# Mutations in a nanobody designed against acyl carrier protein

The target is a bacterial acyl carrier protein.

Target sequence: MESIIRDRIEETFLNELPVESLRQLAIDLNEEGIGKDTILKEFHEFDAFLIKEWRDIEVDILEDVIDMMTGYYVGRNLELK

Starting nanobody binder, numbered sequentially like the target: DVQLVESGGGLVQAGGSLRLSCAASGFTISSHTMYWGRQAPGKGREWVSGISSKLGTTAYASSVKGRFTISRDNAKNTLYLQMNNLKPEDTALYYCAKPQEGLSGGYYSDEDHYWGQGTQVTVSS

Computed backbone of the complex, before any changes:
Amino acid sequence: MESIIRDRIEETFLNELPVESLRQLAIDLNEEGIGKDTILKEFHEFDAFLIKEWRDIEVDILEDVIDMMTGYYVGRNLELK
Amino acid sequence: DVQLVESGGGLVQAGGSLRLSCAASGFTISSHTMYWGRQAPGKGREWVSGISSKLGTTAYASSVKGRFTISRDNAKNTLYLQMNNLKPEDTALYYCAKPQEGLSGGYYSDEDHYWGQGTQVTVSS
């Protein structure tokens, strides 16, 4: 499960619009039955991994989407269950 | 101009503590993911710790986790590394690092970052 979600996150960074693709991934995972808190846990773990890998551009992208999931991104917040 | 000036190193006995500082100028540290790295004699640079700009997410190398704490003081534009329970294996030249600006695309290596001159930490047994 974790490696599958991690692989899907990695795929979003190959997209021309990685913020939009990662935002959509959060929606897709929730529609597949994965709860908001579980998605957040996986995204936070991946955030620390990106920092360890010196991937600061992807850190910024992922943290923007985390802000959308937690209500801190005015105008773009997600409502997940 | 971007400058990073490390300080706070020294000679300390095993089990002791040191607090390293990295005074930054030419940019705002709160706008970037910031890193600490180290280089022991005869070895390549090792990533030690990082702190993200937006969420303040911290990450640590497994060899220092639970003993070292990265933090920053945005008012002083200064990055810190609190090092506790020091071991002889922690002996190294310690550097702070800032991501290179203006690059597009995916990820990059530590060689693409700005580095300070470093501060020496020597841990005696």
């Amino acid at each position: 499960m974790e490696s599958i979600i991690r692989d899907r996150i990695e795929e979003t960074f190959l997209n021309e619009l990685p913020v939009e693709s990662l935002r959509q991934l959060a929606i897709d995972l929730n529609e597949e039955g994965i709860g908001k808190d579980t998605i957040l846990k996986e995204f936070h773990e991946f955030d620390a991994f990106l920092i360890k890998e010196w991937r600061d551009i992807e850190v910024d992208i992922l943290e923007d989407v985390i802000d959308m999931m937690t209500g801190y991104y005015v105008g773009r917040n997600l409502e997940l269950k | 101009d971007v400058q990073l000036v490390e300080s706070g190193g020294g000679l300390v006995q095993a089990g002791g503590s040191l607090r390293l500082s990295c005074a930054a100028s030419g940019f705002t540290i709160s706008s970037h993911t910031m890193y600490w790295g180290r280089q022991a004699p005869g070895k390549g640079r090792e990533w030690v710790s990082g702190i993200s700009s937006k969420l303040g997410t911290t990450a640590y190398a497994s060899s220092v986790k639970g003993r070292f704490t990265i933090s920053r003081d945005n008012a002083k534009n200064t990055l810190y590394l609190q090092m506790n329970n020091l071991k002889p294996e922690d002996t190294a030249l310690y550097y702070c690092a800032k991501p290179q600006e203006g690059l597009s695309g995916g990820y990059y290596s530590d060689e693409d970052h700005y580095w300070g001159q470093g501060t020496q930490v020597t841990v005696s047994s």

All structures and binding outcomes described here are predicted by computation rather than measured in the laboratory.

## Serine 52 to phenylalanine

Modelling places serine 52 to phenylalanine, in the binder's CDR2 loop, far below the running best, which is the starting design. Binder Ser52 rests against target Ile51 and hydrogen bonds to target Glu63. With phenylalanine, no reliable binding arrangement is found. The ring cannot make that hydrogen bond and is probably too large for the space. The mutation is dropped.

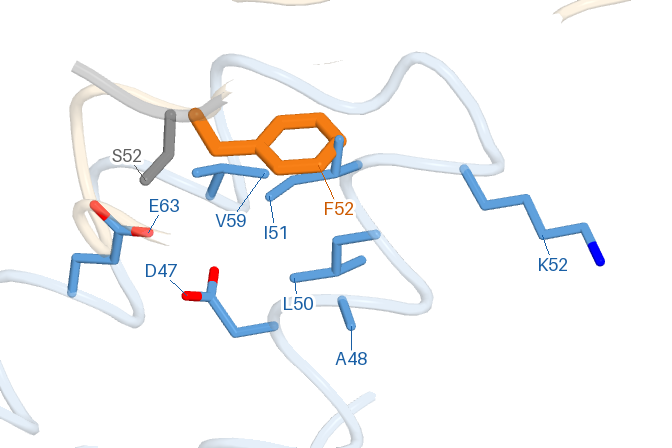
Serine 52 to phenylalanine is overlaid on the earlier pose, with the old side chain gray, the new one orange and target residues, including Ile51 and Glu63, blue. Dashes in these pictures mark polar contacts in a single prediction; the discussion ignores those that don't recur across predictions.

## Glycine 106 to tryptophan

Glycine 106 to tryptophan, in CDR3, is predicted to leave binding about the same. Binder Gly106 only grazes target Glu58, and tryptophan adds equally marginal contact with target Phe13 and Leu14. The position seems to lie at the rim of the interface, where a large ring fits but buries little surface. Glycine is retained.

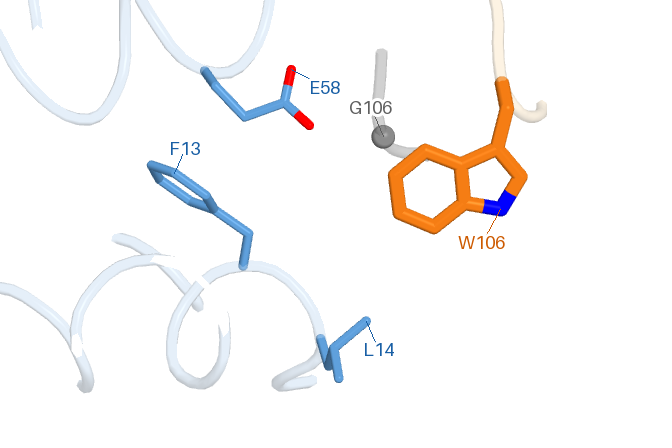
Glycine 106 to tryptophan is shown near target Phe13, Leu14 and Glu58, with the old binder overlaid on the new pose.

## Glycine 50 to lysine

With glycine 50 to lysine, in CDR2, predicted binding is far worse. Binder Gly50 lies just within reach of target Ile51, and the lysine candidate cannot be placed on the target with confidence. Glycine may be valuable here for the room it leaves, which a long side chain would take from the target's isoleucine. The running best stands.

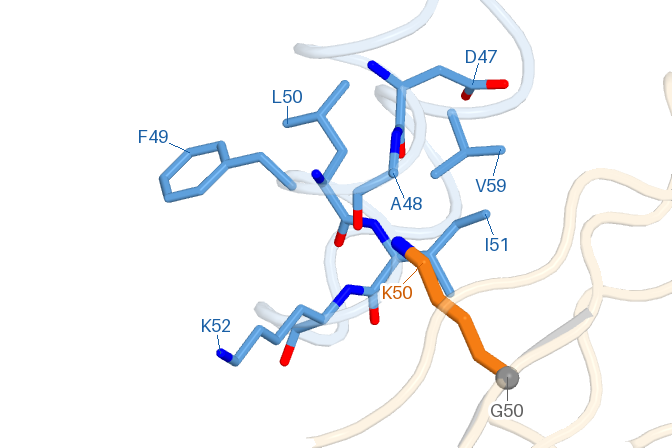
Glycine 50 to lysine is overlaid on the earlier pose, beside target Ile51 and its neighbours.

## Leucine 55 to serine

Given leucine 55 to serine, in CDR2, the binder is expected to bind far more weakly. Binder Leu55 lies against target Glu63 and Ile66, and its backbone hydrogen bonds to Glu63. The serine candidate yields no dependable complex. Because serine has the same backbone groups, the likelier cause is the loss of leucine's nonpolar surface. Leucine stays.

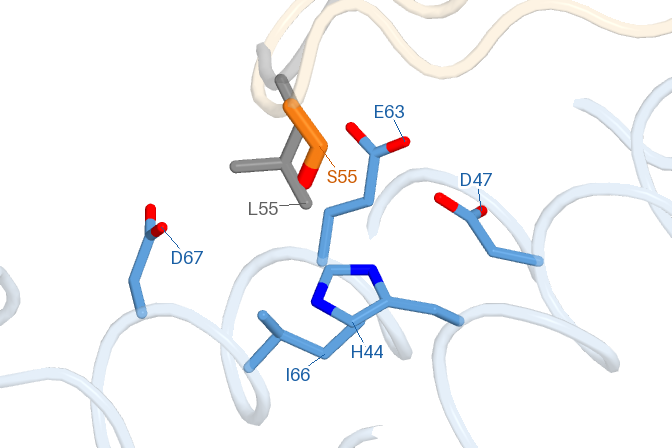
Leucine 55 to serine is shown with target residues including Glu63 and Ile66.

## Tyrosine 108 to glutamine

The computed effect of tyrosine 108 to glutamine, in CDR3, is favorable. Both side chains pack against target Ile57, so the local contact does not explain the gain. The differences appear elsewhere: binder Tyr35 now touches and hydrogen bonds to target Asp56, and binder His113 also hydrogen bonds to that aspartate. The slimmer glutamine may let these residues settle closer. This candidate becomes the running best.

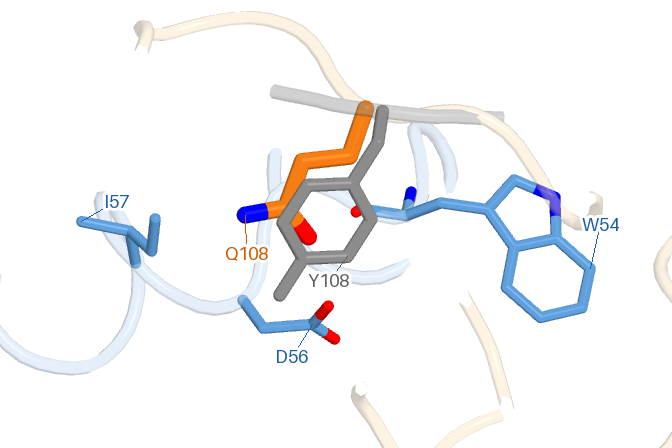
Tyrosine 108 to glutamine is shown with target Trp54, Asp56 and Ile57.

## Serine 52 to aspartate

Serine 52 to aspartate ranks far below the running best in predicted binding. The hydroxyl of binder Ser52 hydrogen bonds to target Glu63, whereas the aspartate candidate has no trustworthy placement. A carboxylate would remove the donor and set negative charge beside the glutamate. Together with the phenylalanine result, this suggests a need for a small hydrogen bond donor, and serine is kept.

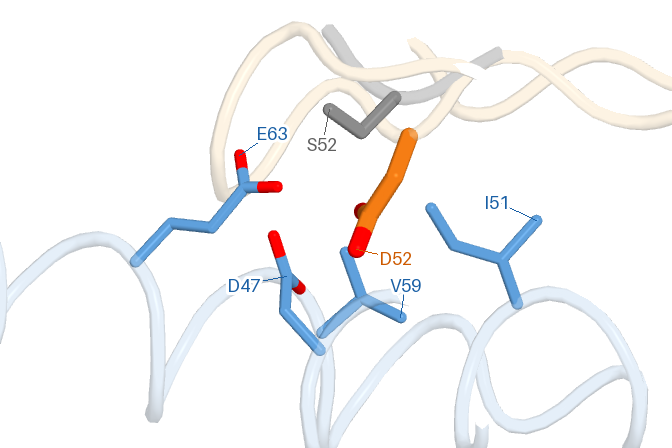
Serine 52 to aspartate is overlaid on the earlier pose, with target Asp47, Ile51, Val59 and Glu63.

## Glycine 50 to methionine

Glycine 50 to methionine is predicted to weaken binding greatly. Binder Gly50 sits close to target Ile51, a plausible partner for a nonpolar side chain, yet no convincing complex emerges. Since neutral methionine fails as lysine does, crowding is a better explanation than charge alone. The mutation is discarded.

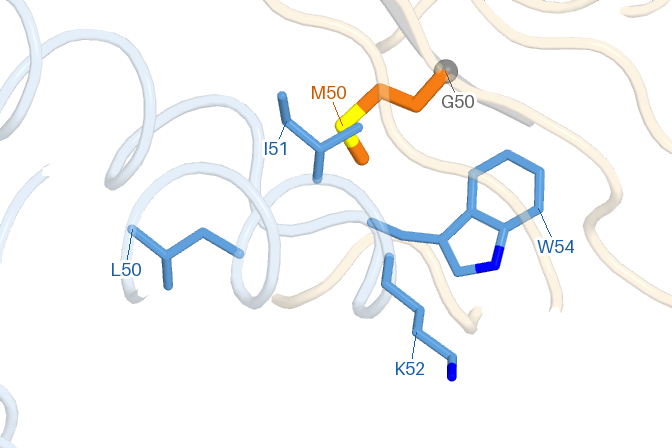
Glycine 50 to methionine is overlaid on the earlier pose, with target Leu50, Ile51, Lys52 and Trp54.

## Glycine 106 to aspartate

With glycine 106 to aspartate, modelled binding is essentially unaffected. In the running best, binder Gly106 has no consistent contact with the target, and aspartate merely brushes target Ile57. Its charge probably stays exposed to water, where it matters little. It is not carried forward.

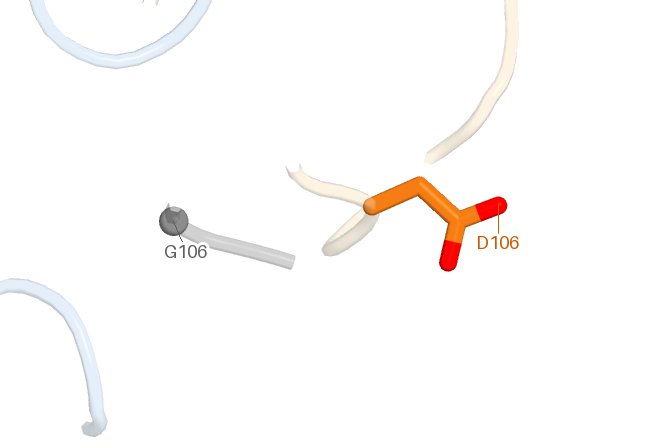
Glycine 106 to aspartate is shown with the old binder overlaid on the new pose and no target residue near enough to draw.

## Glycine 106 to leucine

A binder carrying glycine 106 to leucine is expected to bind about as well as the running best. Unlike glycine, leucine makes definite contact with target Ile57 and Glu58. That added packing brings no evident benefit, perhaps because it is too exposed to contribute much. Glycine again remains.

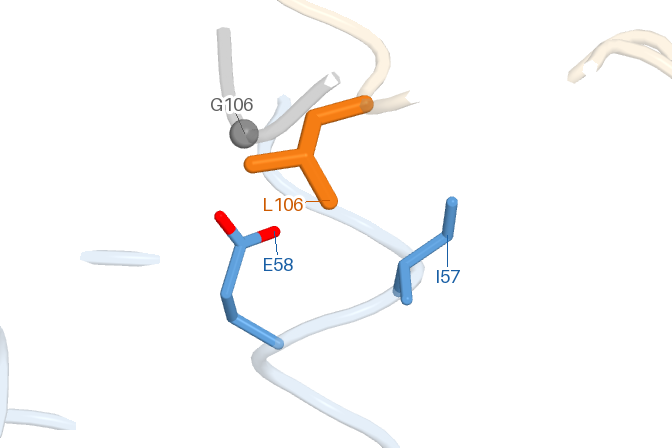
Glycine 106 to leucine is shown with target Ile57 and Glu58, with the old binder overlaid on the new pose.

## Proline 99 to arginine

Proline 99 to arginine, in CDR3, has a favorable predicted effect on binding. Binder Pro99 touches target Asp56 but offers nothing to its charge. Arginine keeps that contact, forms a salt bridge with the aspartate and reaches target Ile57, while binder Thr33 also comes against Asp56. Charge pairing and broader packing plausibly account for the gain. The mutation joins Gln108 in the running best.

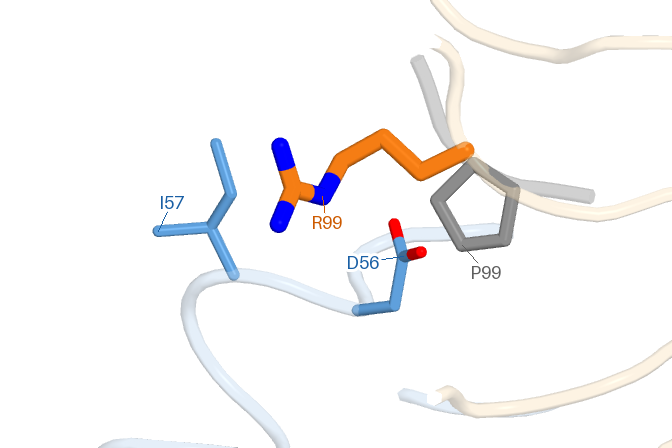
Proline 99 to arginine is shown with target Asp56 and Ile57.

## Threonine 33 to histidine

The calculations put threonine 33 to histidine, in CDR1, below the running best. Binder Thr33 rests against target Asp56. Histidine preserves this contact, reaches target Val59 and hydrogen bonds to target Asp60 and the backbone of Asp56. Binder Lys54 also gains a salt bridge to target Asp67. These richer contacts do not explain the decline, and threonine is retained.

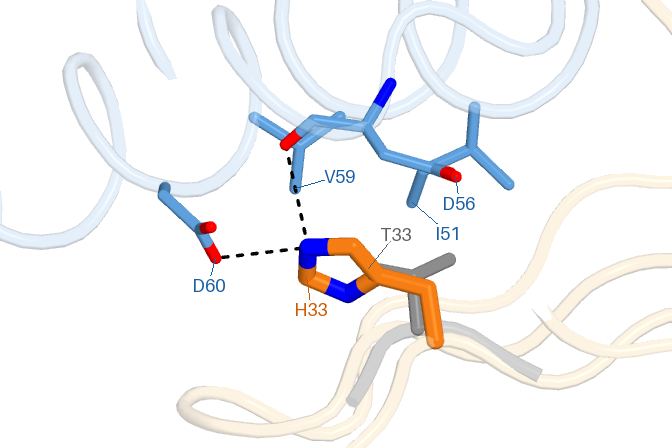
Threonine 33 to histidine is shown with target Ile51, Asp56, Val59 and Asp60.

## Tyrosine 35 to lysine

Tyrosine 35 to lysine, in CDR1, is predicted to weaken binding. Binder Tyr35 spans target Ile51, Trp54 and Asp56. Lysine keeps the Trp54 contact and forms a salt bridge with Asp56, but gives up Ile51. Meanwhile, binder Arg99 loses its salt bridge to Asp56, and binder His113 its hydrogen bond. The new charge appears to displace existing partners while sacrificing the ring's broad packing. The mutation is not kept.

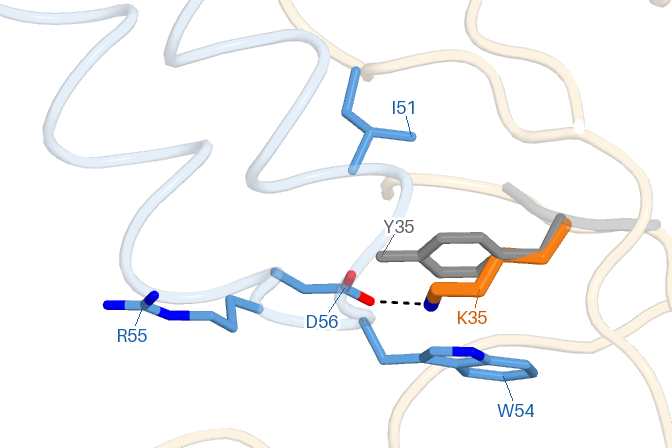
Tyrosine 35 to lysine is shown with target Ile51, Trp54, Arg55 and Asp56.

## Tyrosine 35 to glutamate

With tyrosine 35 to glutamate, computed binding is far worse. Of the tyrosine's target partners, only Trp54 remains, and the binder shifts position. Binder Arg99 picks up new contacts, but binder Thr33 leaves target Asp56 and binder Trp47 leaves target Ile51. As with lysine, the aromatic ring is lost, and repulsion from Asp56 may explain the larger penalty. Tyrosine stays.

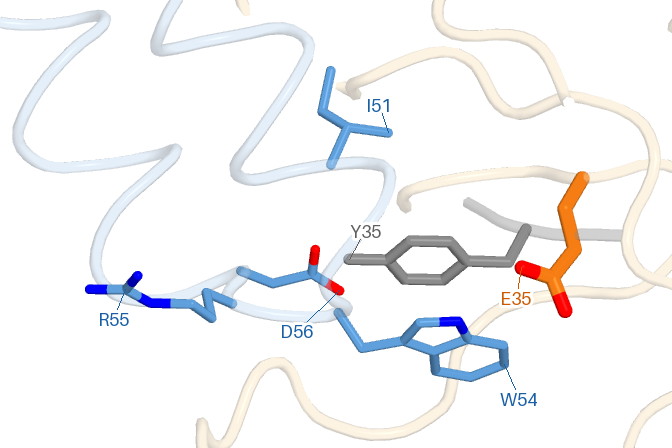
Tyrosine 35 to glutamate is shown with target Ile51, Trp54, Arg55 and Asp56.

## Isoleucine 51 to proline

Given isoleucine 51 to proline, in CDR2, the binder is expected to bind much less well. The binder's Ile51 makes only glancing contact with the target's own Ile51, yet the proline candidate has no reliable bound position. Proline restricts the backbone and removes its amide hydrogen, so it may distort the stretch that carries binder Gly50 and Ser52. The running best is unchanged.

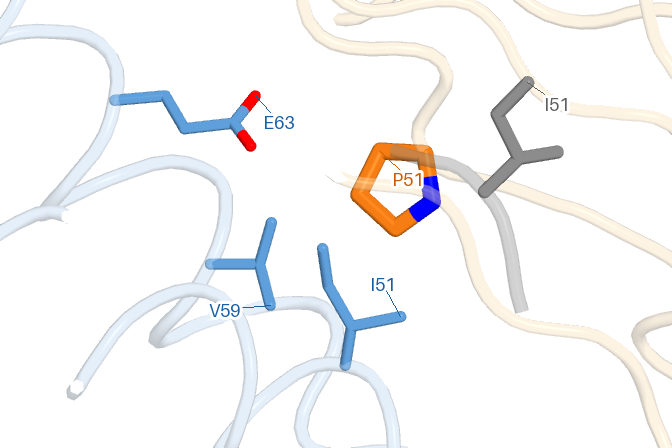
Binder isoleucine 51 to proline is shown with target Ile51, Val59 and Glu63.

## Threonine 57 to aspartate

The predicted effect of threonine 57 to aspartate, in CDR2, is unfavorable. Binder Thr57 hydrogen bonds to target Asp47 and fits against target Asp47, Ala48 and Ile51. Aspartate bonds to target His44 instead, loses the Ala48 and Ile51 contacts, and lies near the like charges of target Asp47 and Glu63. Both repulsion and reduced packing could contribute. The mutation is dropped.

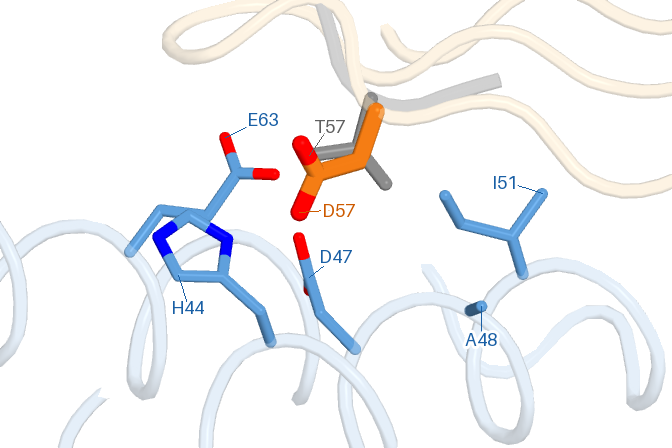
Threonine 57 to aspartate is shown with target His44, Asp47, Ala48, Ile51 and Glu63.

## Threonine 57 to asparagine

Modelling ranks threonine 57 to asparagine below the running best. Asparagine keeps the hydrogen bond to target Asp47 and the contact with target Ile51, but no longer packs against Asp47 or Ala48. Because a neutral replacement also falls short, threonine's branched shape and methyl group probably matter alongside its hydroxyl. Threonine is kept.

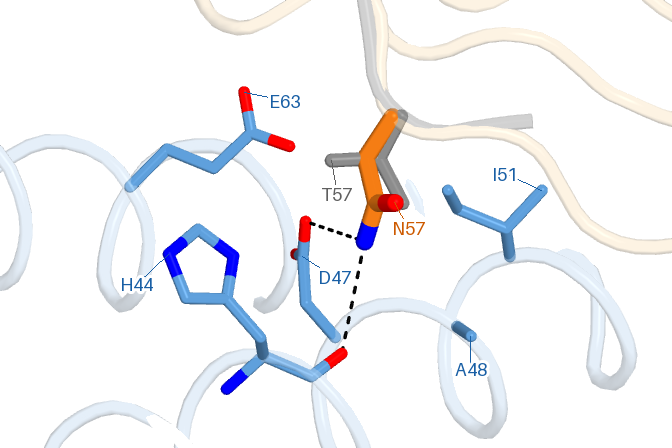
Threonine 57 to asparagine is shown with target His44, Asp47, Ala48, Ile51 and Glu63.

## Leucine 55 to tyrosine

Leucine 55 to tyrosine is predicted to reduce binding. Tyrosine retains leucine's interactions with target Glu63 and Ile66, extends to target His44 and Asp67, and hydrogen bonds to the side chain and backbone of Asp67. The contacts alone do not account for the loss. Taken with serine, the result suggests a preference for a medium-sized nonpolar residue, and leucine remains.

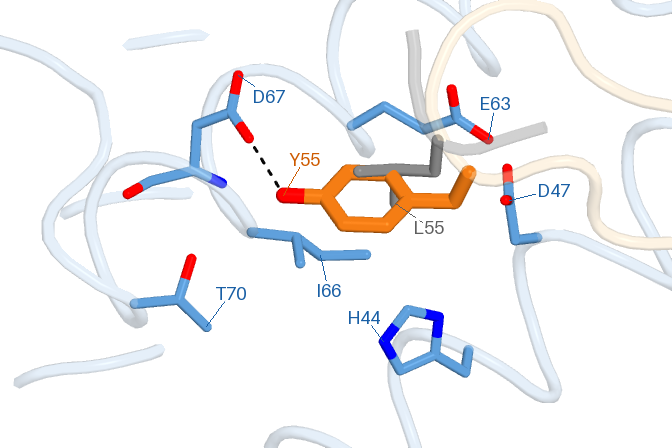
Leucine 55 to tyrosine is shown with target residues including His44, Glu63, Ile66 and Asp67.

## Arginine 99 to isoleucine

With arginine 99 to isoleucine, predicted binding is worse. Isoleucine lies against target Trp54 and Asp56 but lacks arginine's salt bridge to Asp56 and its contact with target Ile57. Binder Thr33 and His113 also lose their interactions with Asp56. Both nonpolar residues seen here, proline and isoleucine, trail arginine, which supports a role for its charge. Arginine stays.

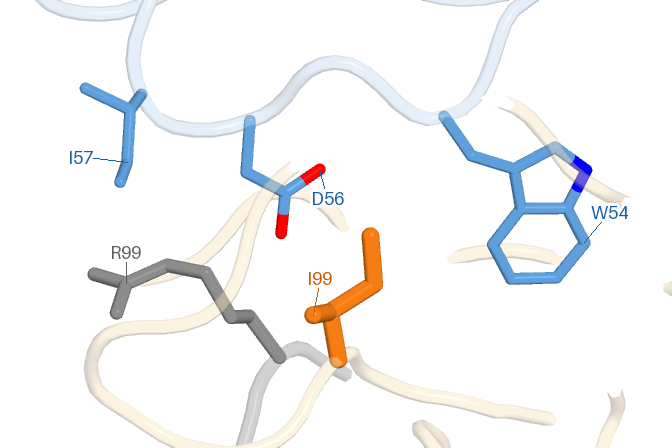
Arginine 99 to isoleucine is shown with target Trp54, Asp56 and Ile57.

## Histidine 113 to glutamine

Histidine 113 to glutamine, in CDR3, has a favorable computed effect on binding. Both residues sit against target Trp54 and hydrogen bond to target Asp56, and binder Ala97 loses its Trp54 contact, so the contacts leave the gain unexplained. The flexible amide may simply reach the aspartate with better geometry. This candidate becomes the running best.

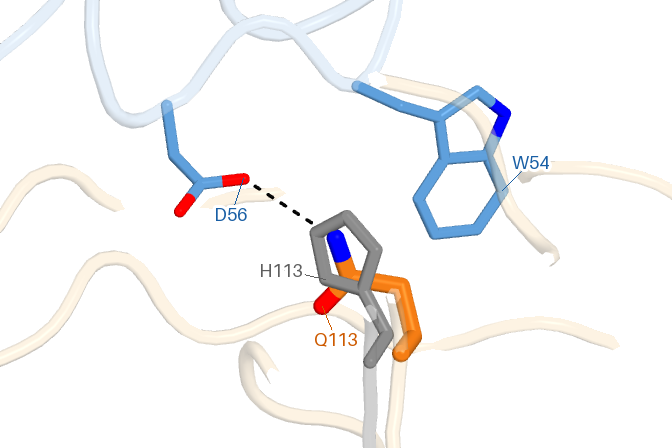
Histidine 113 to glutamine is shown with target Trp54 and Asp56.

## The final design and what the predictions favor

The best design overall has this sequence: DVQLVESGGGLVQAGGSLRLSCAASGFTISSHTMYWGRQAPGKGREWVSGISSKLGTTAYASSVKGRFTISRDNAKNTLYLQMNNLKPEDTALYYCAKRQEGLSGGYQSDEDQYWGQGTQVTVSS

It carries tyrosine 108 to glutamine, proline 99 to arginine and histidine 113 to glutamine, all in CDR3. Its predicted binding is far better than that of the starting design, and its interface is modelled with confidence.

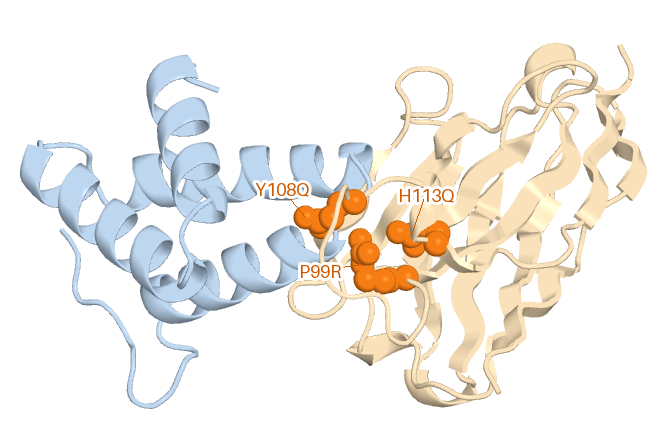
The final complex is shown with the target pale blue, the binder pale orange and the side chains that differ from the start as orange spheres.

The predictions favor a binder that covers target Ile51 and Trp54 with aromatic side chains and meets the surrounding acidic residues with hydrogen bond donors or well-placed positive charges. Binder Tyr35 and the framework residues Trp47 and Trp115 supply the aromatic cover, although only Tyr35 is probed by mutation.

Every retained mutation involves the region around target Asp56. In the final model, binder Arg99 forms a salt bridge with it, Tyr35 and Gln113 hydrogen bond to it, and Thr33 rests against it. Binder Gln108 bonds to the backbone of target Asp56 and Ile57 and to target Glu58.

In the binder's CDR2, the predictions favor the starting residues: glycine at 50 for space, isoleucine over proline at 51, a small hydroxyl at 52 for target Glu63, leucine at 55 against target Ile66, and threonine at 57 for both packing and hydrogen bonding near target Asp47. Binder Lys54 adds a salt bridge to target Asp64. Binder position 106, in CDR3, tolerates varied side chains without benefit.

The predictions disfavor bulk at binder positions 50 and 52, negative charge at 35, 52 and 57, and a lysine at 35 that seems to compete with Arg99. They also disfavor histidine at 33 and tyrosine at 55, where the smaller original side chains are predicted to bind better despite touching less of the target.